The surface covered by the starting nanobody on this Mycobacteriaceae oxidoreductase had three parts: an acidic N-terminal segment, a strand near the C-terminus, and an alanine-rich helix end with its following loop. All structures and changes in binding described here were predicted, not measured.

Target: MLDEFDLARLGELPQIEITTPQSHGSPVQRGPSVRTVLDAAGAADIRSVRIEGSDPAQTLTAAELTDRVVLSFTKRDTVKLAAADLDRDRWVRDVQTVVVNP

Starting nanobody: QVQLQESGGGLVQAGGSLRLSCAASGGDISRYTMGWFRQAPGKEREFVAASSGRGLILYYADSVRGRFTISRDNAKNTVYLEMNSLKPEDTAVYYCAAPPYGGGISSRPSDYAFWGQGTQVTVSS

Backbone model:
Amino acid sequence: MLDEFDLARLGELPQIEITTPQSHGSPVQRGPSVRTVLDAAGAADIRSVRIEGSDPAQTLTAAELTDRVVLSFTKRDTVKLAAADLDRDRWVRDVQTVVVNP
Amino acid sequence: QVQLQESGGGLVQAGGSLRLSCAASGGDISRYTMGWFRQAPGKEREFVAASSGRGLILYYADSVRGRFTISRDNAKNTVYLEMNSLKPEDTAVYYCAAPPYGGGISSRPSDYAFWGQGTQVTVSS
């Protein structure tokens, strides 16, 4: 589970909202896109990104990392990987780590 | 002021492994982004790896992906770089670095304020 310091930093980045009809709860996901997080970190030469959390880790190619792949804030003070263009079994709850170029 | 001291460098044959350590004093690294850079003779300092303060983001240069691992031991106030499958091209002085307090992860040396003295890694063919 991310601590309060990491959540605060994510909350300071530009936020987007997306609609995801495949979600069981709210169909709206809100948070920074993964690309926004990586741009803020100054990441370059991104070949792939592994997202790790409470679900099985998901590796997204650079092509799969569109501007609408988000770390969505939840009511439980966690973030989850979500996107309308990702099947729900590729979502990752309670994201702990983003590994660039694993 | 945070002070950083690298150790663990040395001579190793290609295909070998080394683990570098960066001991910090004067500040608690659990609240700092920490990075590793390297500089080969006649080249500019280049990014190797970085870890955000609580470990949310681990970021590796493409040249080291799959071979190097950054990690921390906050109880020892120390950050590590585990280097596997070493190549002659990895020969360089390796530096540990941190941005000013509150600074985020970055691949740019100019974003880092605190630097260690460096440790030499030499990989023979």

Numbering is sequential along each chain, not by an antibody scheme. Binder Leu56, Leu58 and Tyr60, running from CDR2 into the framework, paired their backbones with target Val98 and Val100. Binder Arg54 and Asp62 formed salt bridges with target Asp3 and Arg47, respectively.

## Variant 1: L58Y + G103D

Binder Leu58 lay against target Thr97 and Val99, while Gly103 grazed target Arg9. After these swaps, the nanobody was predicted to bind more loosely. Tyr58 kept leucine's contacts, and Asp103 formed a salt bridge with Arg9, but binder Asp103 and Asp62 sat near target Asp6 and Asp45. Repulsion may have contributed, though neither swap was isolated.

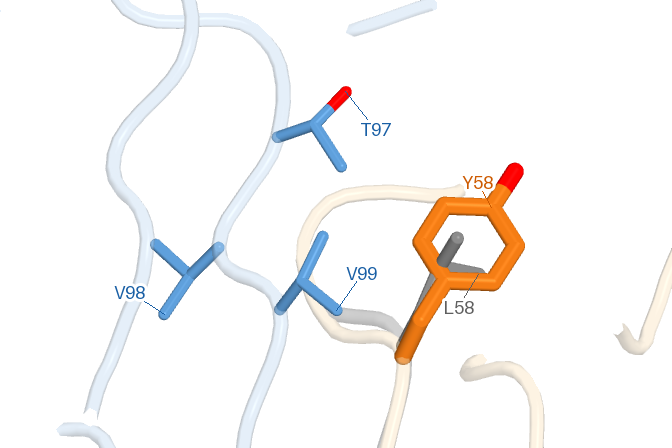
L58Y beside target Thr97, Val98 and Val99, with the old side chain gray, the new one orange and target residues blue. Only one of the repeated predictions is pictured each time, with dashes for its possible hydrogen bonds; the text follows the consensus of the predictions, so the two can differ.

## Variant 2: R54S

Besides its salt bridge, binder Arg54 rested on target Phe5 and Asp6. Predicted affinity stayed about the same, and the starting design remained the current lead. Ser54 touched only Asp6, suggesting that the bridge contributed little overall.

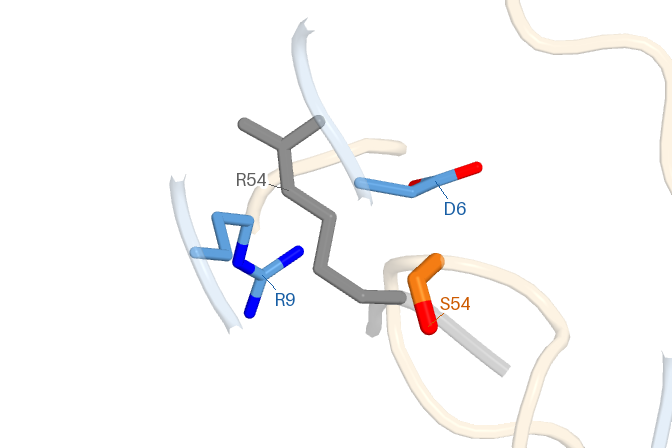
R54S near target Asp6 and Arg9, with the old binder laid onto the new pose.

## Variant 3: L56D + L58Y + R108L

Binder Leu56 contacted target Leu2, Asp6 and Leu10, Leu58 lined the strand, and Arg108 brushed target Gly42. Relative to the current lead, these swaps were predicted to strongly disfavor complex formation. No reliable binding mode emerged. A carboxylate among leucines and beside Asp6 was one plausible cause.

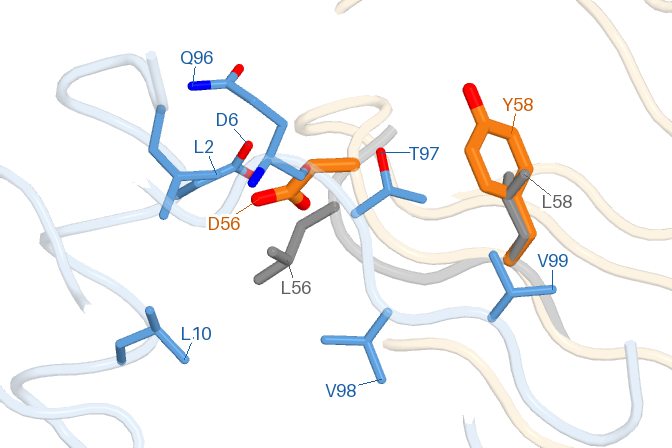
L56D + L58Y laid onto the earlier pose, near target Leu2, Asp6, Leu10 and Val99.

## Variant 4: L56S + G102E

Binder Leu56 sat against the target's N-terminal segment, and the Gly102 backbone hydrogen-bonded to target Arg9. The predicted effect was stronger binding, making this the current lead.

The pose shifted. Ser56 kept the strand pairing, lay against target Phe5, and hydrogen-bonded to Glu4 and the Phe5 backbone. Binder Gly66 gained a backbone bond to target Pro102, while binder Glu102 only skimmed target Met1. A small hydroxyl probably suited this polar loop, although the swaps came together.

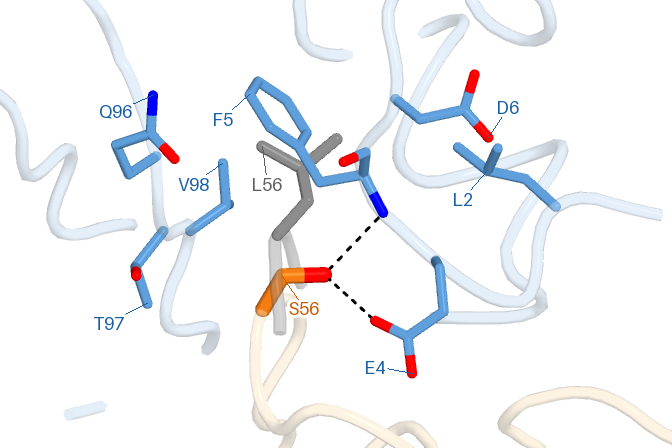
L56S with target Glu4, Phe5 and Val98.

## Variant 5: G55V

Binder Gly55 lightly touched target Glu4 and Thr97. The variant was modelled as a far worse binder than the current lead and could not be placed reliably. This turn may need glycine's small size or unusual backbone angles.

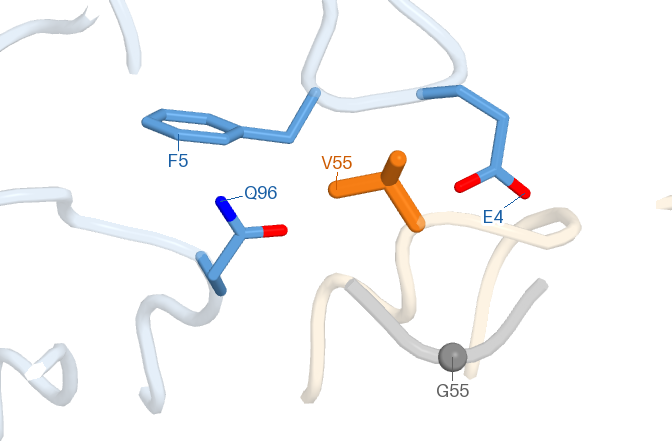
G55V laid onto the earlier pose, near target Glu4, Phe5 and Gln96.

## Variant 6: S56L + A113D

Binder Ser56 bonded to target Glu4 and Phe5, whereas Ala113 had no persistent contact. After these swaps, looser binding was expected. Leu56 touched target Leu2 again but lacked serine's bonds to the loop, and the Gly66 bond disappeared. This supported a role for serine without excluding a cost from Asp113.

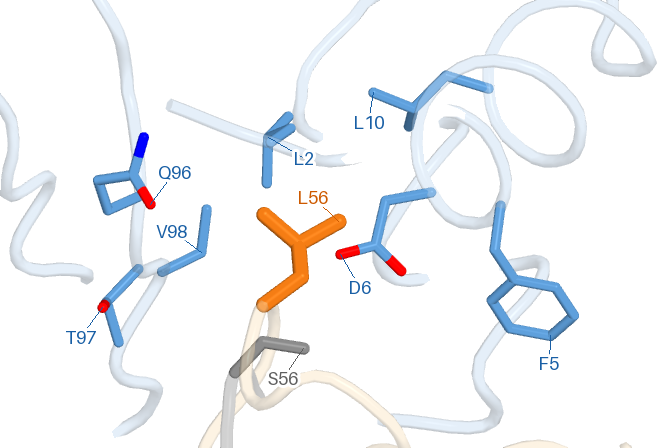
S56L with target Leu2, Phe5 and Val98.

## Variant 7: S56V

Binder Ser56, which linked the target's N-terminal loop and strand, was now swapped alone. Predicted affinity went down. Val56 retained only the backbone bond to target Val98, probably because it had no hydroxyl to offer the loop.

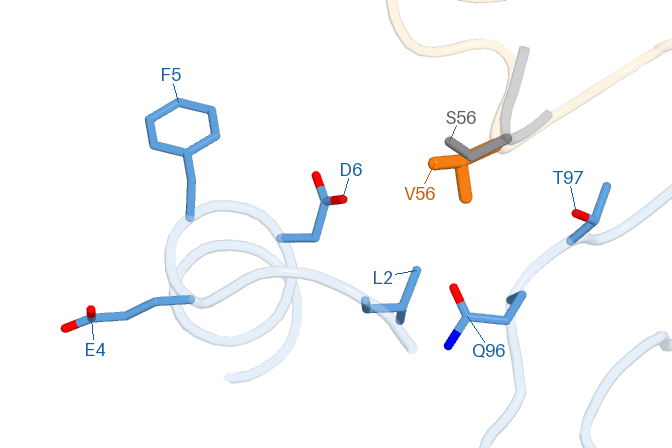
S56V with target Glu4, Phe5 and Thr97.

## Variant 8: I57V

Binder Ile57 leaned on target Leu2 and Glu4. Relative to the current lead, the swap seemed to disfavor the modelled complex. Val57 made only glancing contact with target Asp3, Leu38 and Val98, and was presumably too short to fill the space.

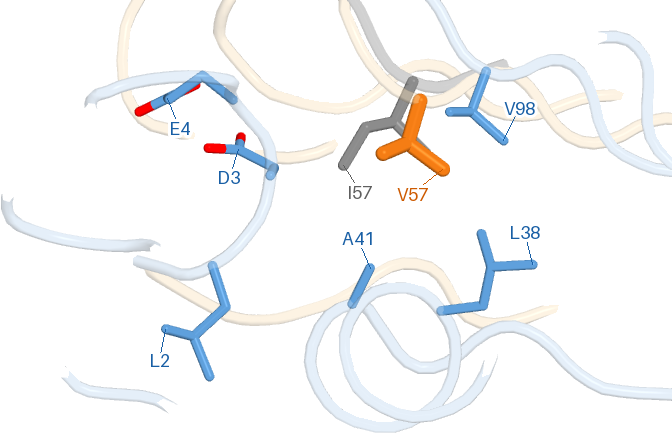
I57V among target Leu2, Glu4, Leu38 and Val98.

## Variant 9: Y101R

Binder Tyr101, in CDR3, had no lasting contact with the target. The computed effect was stronger binding, and this became the current lead. Arg101 had no steady partner either, so the contacts did not explain the gain.

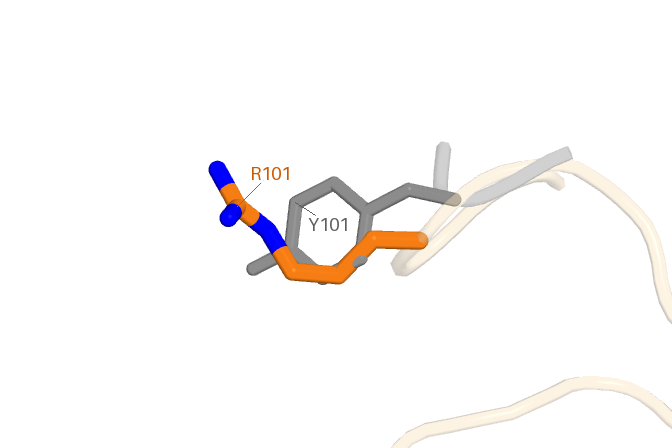
Y101R, with no target residue close enough to draw.

## Variant 10: Y59F + E102Y + S107T

Binder Tyr59 nestled against target Ala43, Ala44 and Val100 and hydrogen-bonded to the Ala44 backbone. Binder Glu102 now had no steady partner, and Ser107 grazed target Gly42. This variant was predicted to be a far worse binder than the current lead.

Phe59 lost Ala44, Tyr102 met target Met1, and Thr107 still grazed Gly42. Binder Arg54 also lost a backbone bond to target Glu4. The missing tyrosine hydroxyl was a reasonable but unproven suspect.

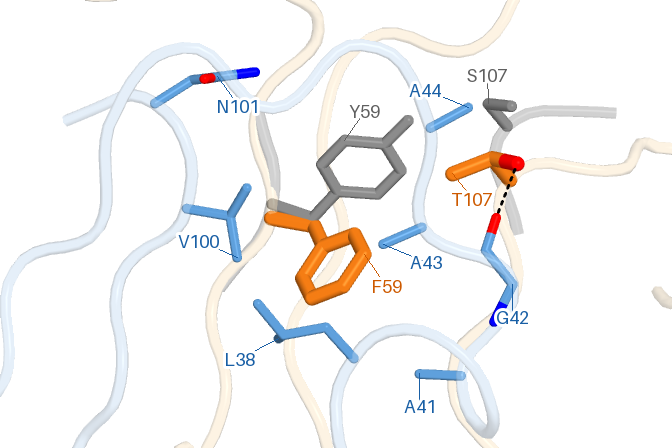
Y59F + S107T near target Gly42, Ala43, Ala44 and Val100.

## Variant 11: G53Y + Y59H

The backbone of binder Gly53 bonded to target Glu4, while Tyr59 held the alanine loop. After these swaps, the nanobody was expected to bind more loosely. His59 preserved the Ala44 bond, and Tyr53 reached target Met1, Asp3 and Arg9. Binder Ser52 and Ile57 both let go of Glu4, however, which may have outweighed the new contacts.

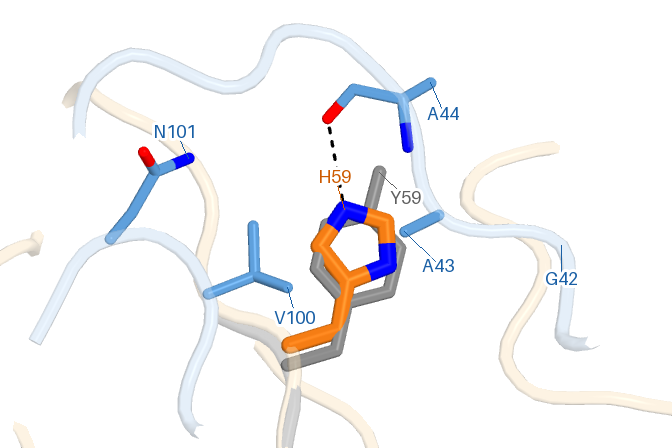
Y59H with target Ala43, Ala44 and Val100.

## Variant 12: I57E

Binder Ile57 presented a nonpolar surface to target Leu2 and Glu4. Predicted affinity fell sharply, with no dependable pose. Glutamate would probably be partly buried there and repelled by Glu4.

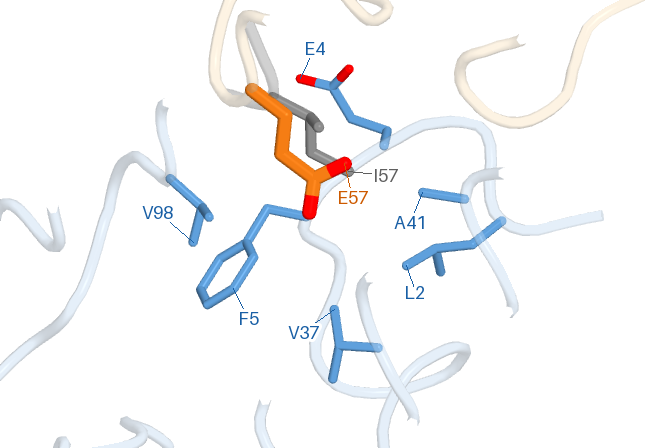
I57E laid onto the earlier pose, near target Leu2, Glu4 and Phe5.

## Variant 13: G55T + I57L

Binder Gly55 skimmed target Glu4 and Thr97, and Ile57 touched target Leu2 and Glu4. Against the current lead, the pair was computed to strongly disfavor complex formation. The pose was uncertain. Losing glycine might have sufficed, as in G55V, leaving leucine's effect unknown.

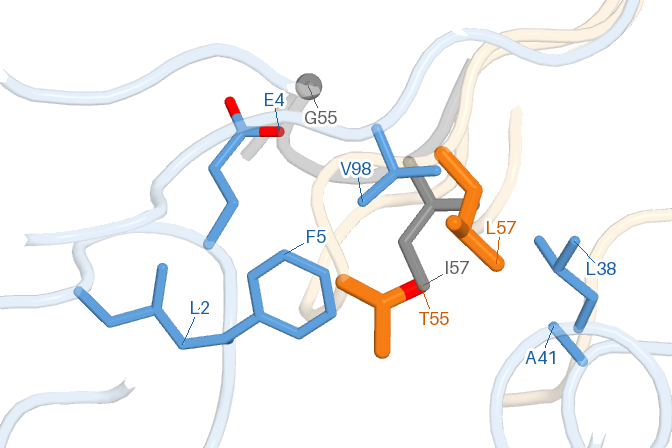
G55T + I57L near target Leu2, Glu4 and Phe5.

## Variant 14: R31S

Binder Arg31, in CDR1, made no consistent target contact. The predicted effect was weaker binding. Ser31 made none either, and although binder Ile57 lost touch with target Glu4, the cause remained unclear.

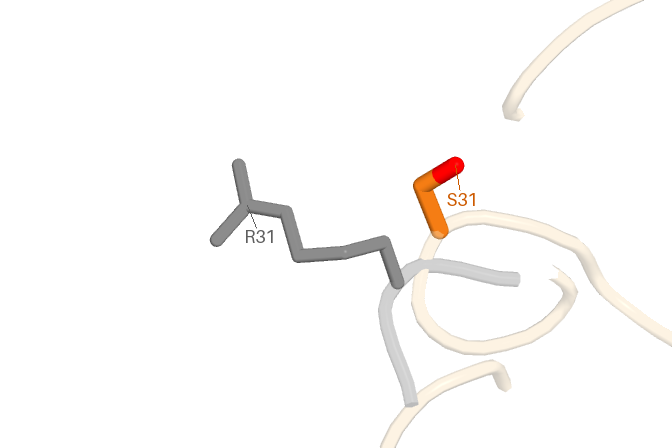
R31S, with no target residue near enough to show.

## Variant 15: R54D + Y59I

Binder Arg54 lay against target Glu4 and bonded to it through its backbone, while Tyr59 engaged target Ala43, Ala44 and Val100. The variant was modelled as a much poorer binder than the current lead, without a convincing pose. Repulsion from the acidic loop and loss of the Ala44 bond could both have contributed.

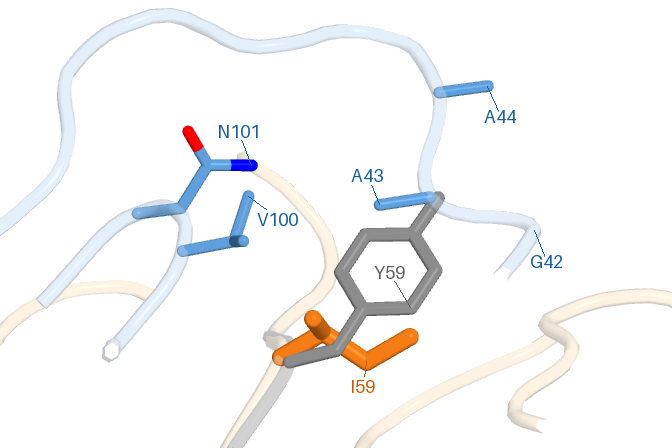
Y59I laid onto the earlier pose, near target Ala43, Ala44 and Val100.

## Variant 16: S56D + G104S

Binder Ser56 bonded to target Glu4 and Phe5, and Gly104 brushed target Met1 and Ala41. After these swaps, much looser binding was predicted. Ser104 gained a bond to the target's Ala40 backbone, but binder positions 52, 53, 54 and 56 all lost their hydrogen bonds to Glu4. Asp56 probably repelled that glutamate.

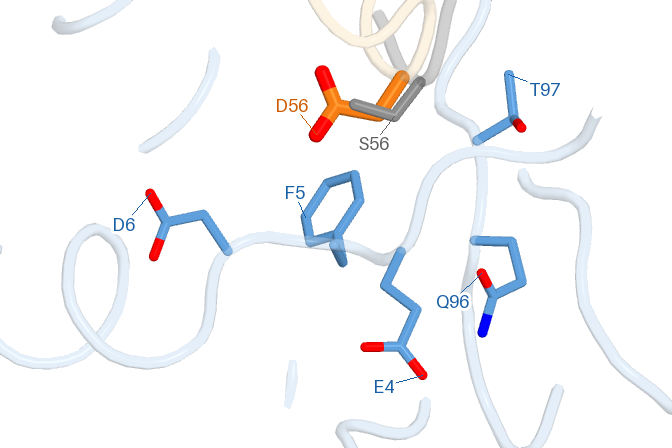
S56D with target Glu4, Phe5 and Asp6.

## Variant 17: P99A + E102G + S110E

Binder Pro99, Glu102 and Ser110 all lacked steady target contacts. Predicted affinity went up, and this became the current lead. The restored Gly102 bonded through its backbone to target Asp3, and binder Ile57 reached target Phe5, while Ala99 and Glu110 found no regular partners. Removing a negative charge near Asp3 may have helped, but no swap was isolated.

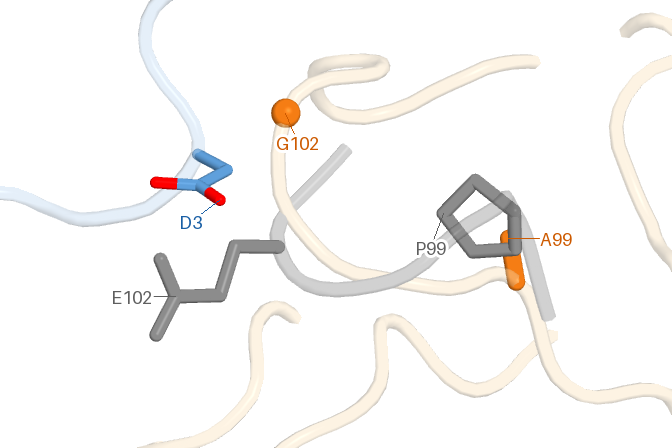
P99A + E102G with target Asp3.

## Variant 18: S52N + L58V + Y59K

Binder Ser52 bonded to target Glu4, Leu58 paired with the strand, and Tyr59 contacted the alanine loop and target Val100. Relative to the current lead, these swaps were predicted to greatly disfavor complex formation. No trustworthy pose remained, perhaps because all three parts of the site were disturbed at once.

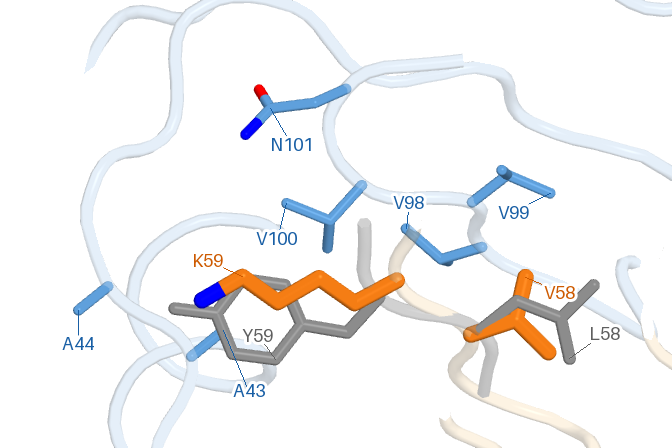
L58V + Y59K near target Ala43, Ala44, Val99 and Val100.

## What this target wants

The best design was variant 17, carrying L56S + P99A + Y101R + S110E relative to the start, and it was predicted to bind far better than the starting nanobody.

Final nanobody: QVQLQESGGGLVQAGGSLRLSCAASGGDISRYTMGWFRQAPGKEREFVAASSGRGSILYYADSVRGRFTISRDNAKNTVYLEMNSLKPEDTAVYYCAAAPRGGGISSRPEDYAFWGQGTQVTVSS

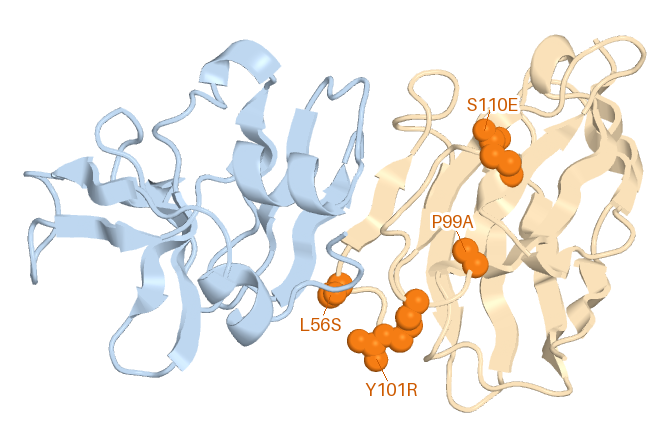
The final complex, target pale blue and binder pale orange, with side chains that differ from the start as orange spheres.

The predictions favored a binder that paired its backbone at positions 56, 58 and 60 with target Val98 and Val100, and surrounded target Glu4 with hydrogen bonds from Ser52, Ser56 and the backbones of Gly53 and Arg54. Binder Asp62, Gly66 and Ile105 held the edges at target Arg47, Pro102 and Ala41.

The preferred binder residues were glycine at 55, a small neutral hydroxyl at 56, isoleucine's nonpolar bulk at 57 and, on evidence from combined swaps only, leucine at 58, a hydrogen-bonding aromatic at 59 and glycine at 102. Arginines at 31 and 101 were also favored, possibly through long-range attraction to the acidic surface. The predictions argued against acidic side chains at 56 or 57, branched ones at 55, and new contacts gained at the expense of target Glu4.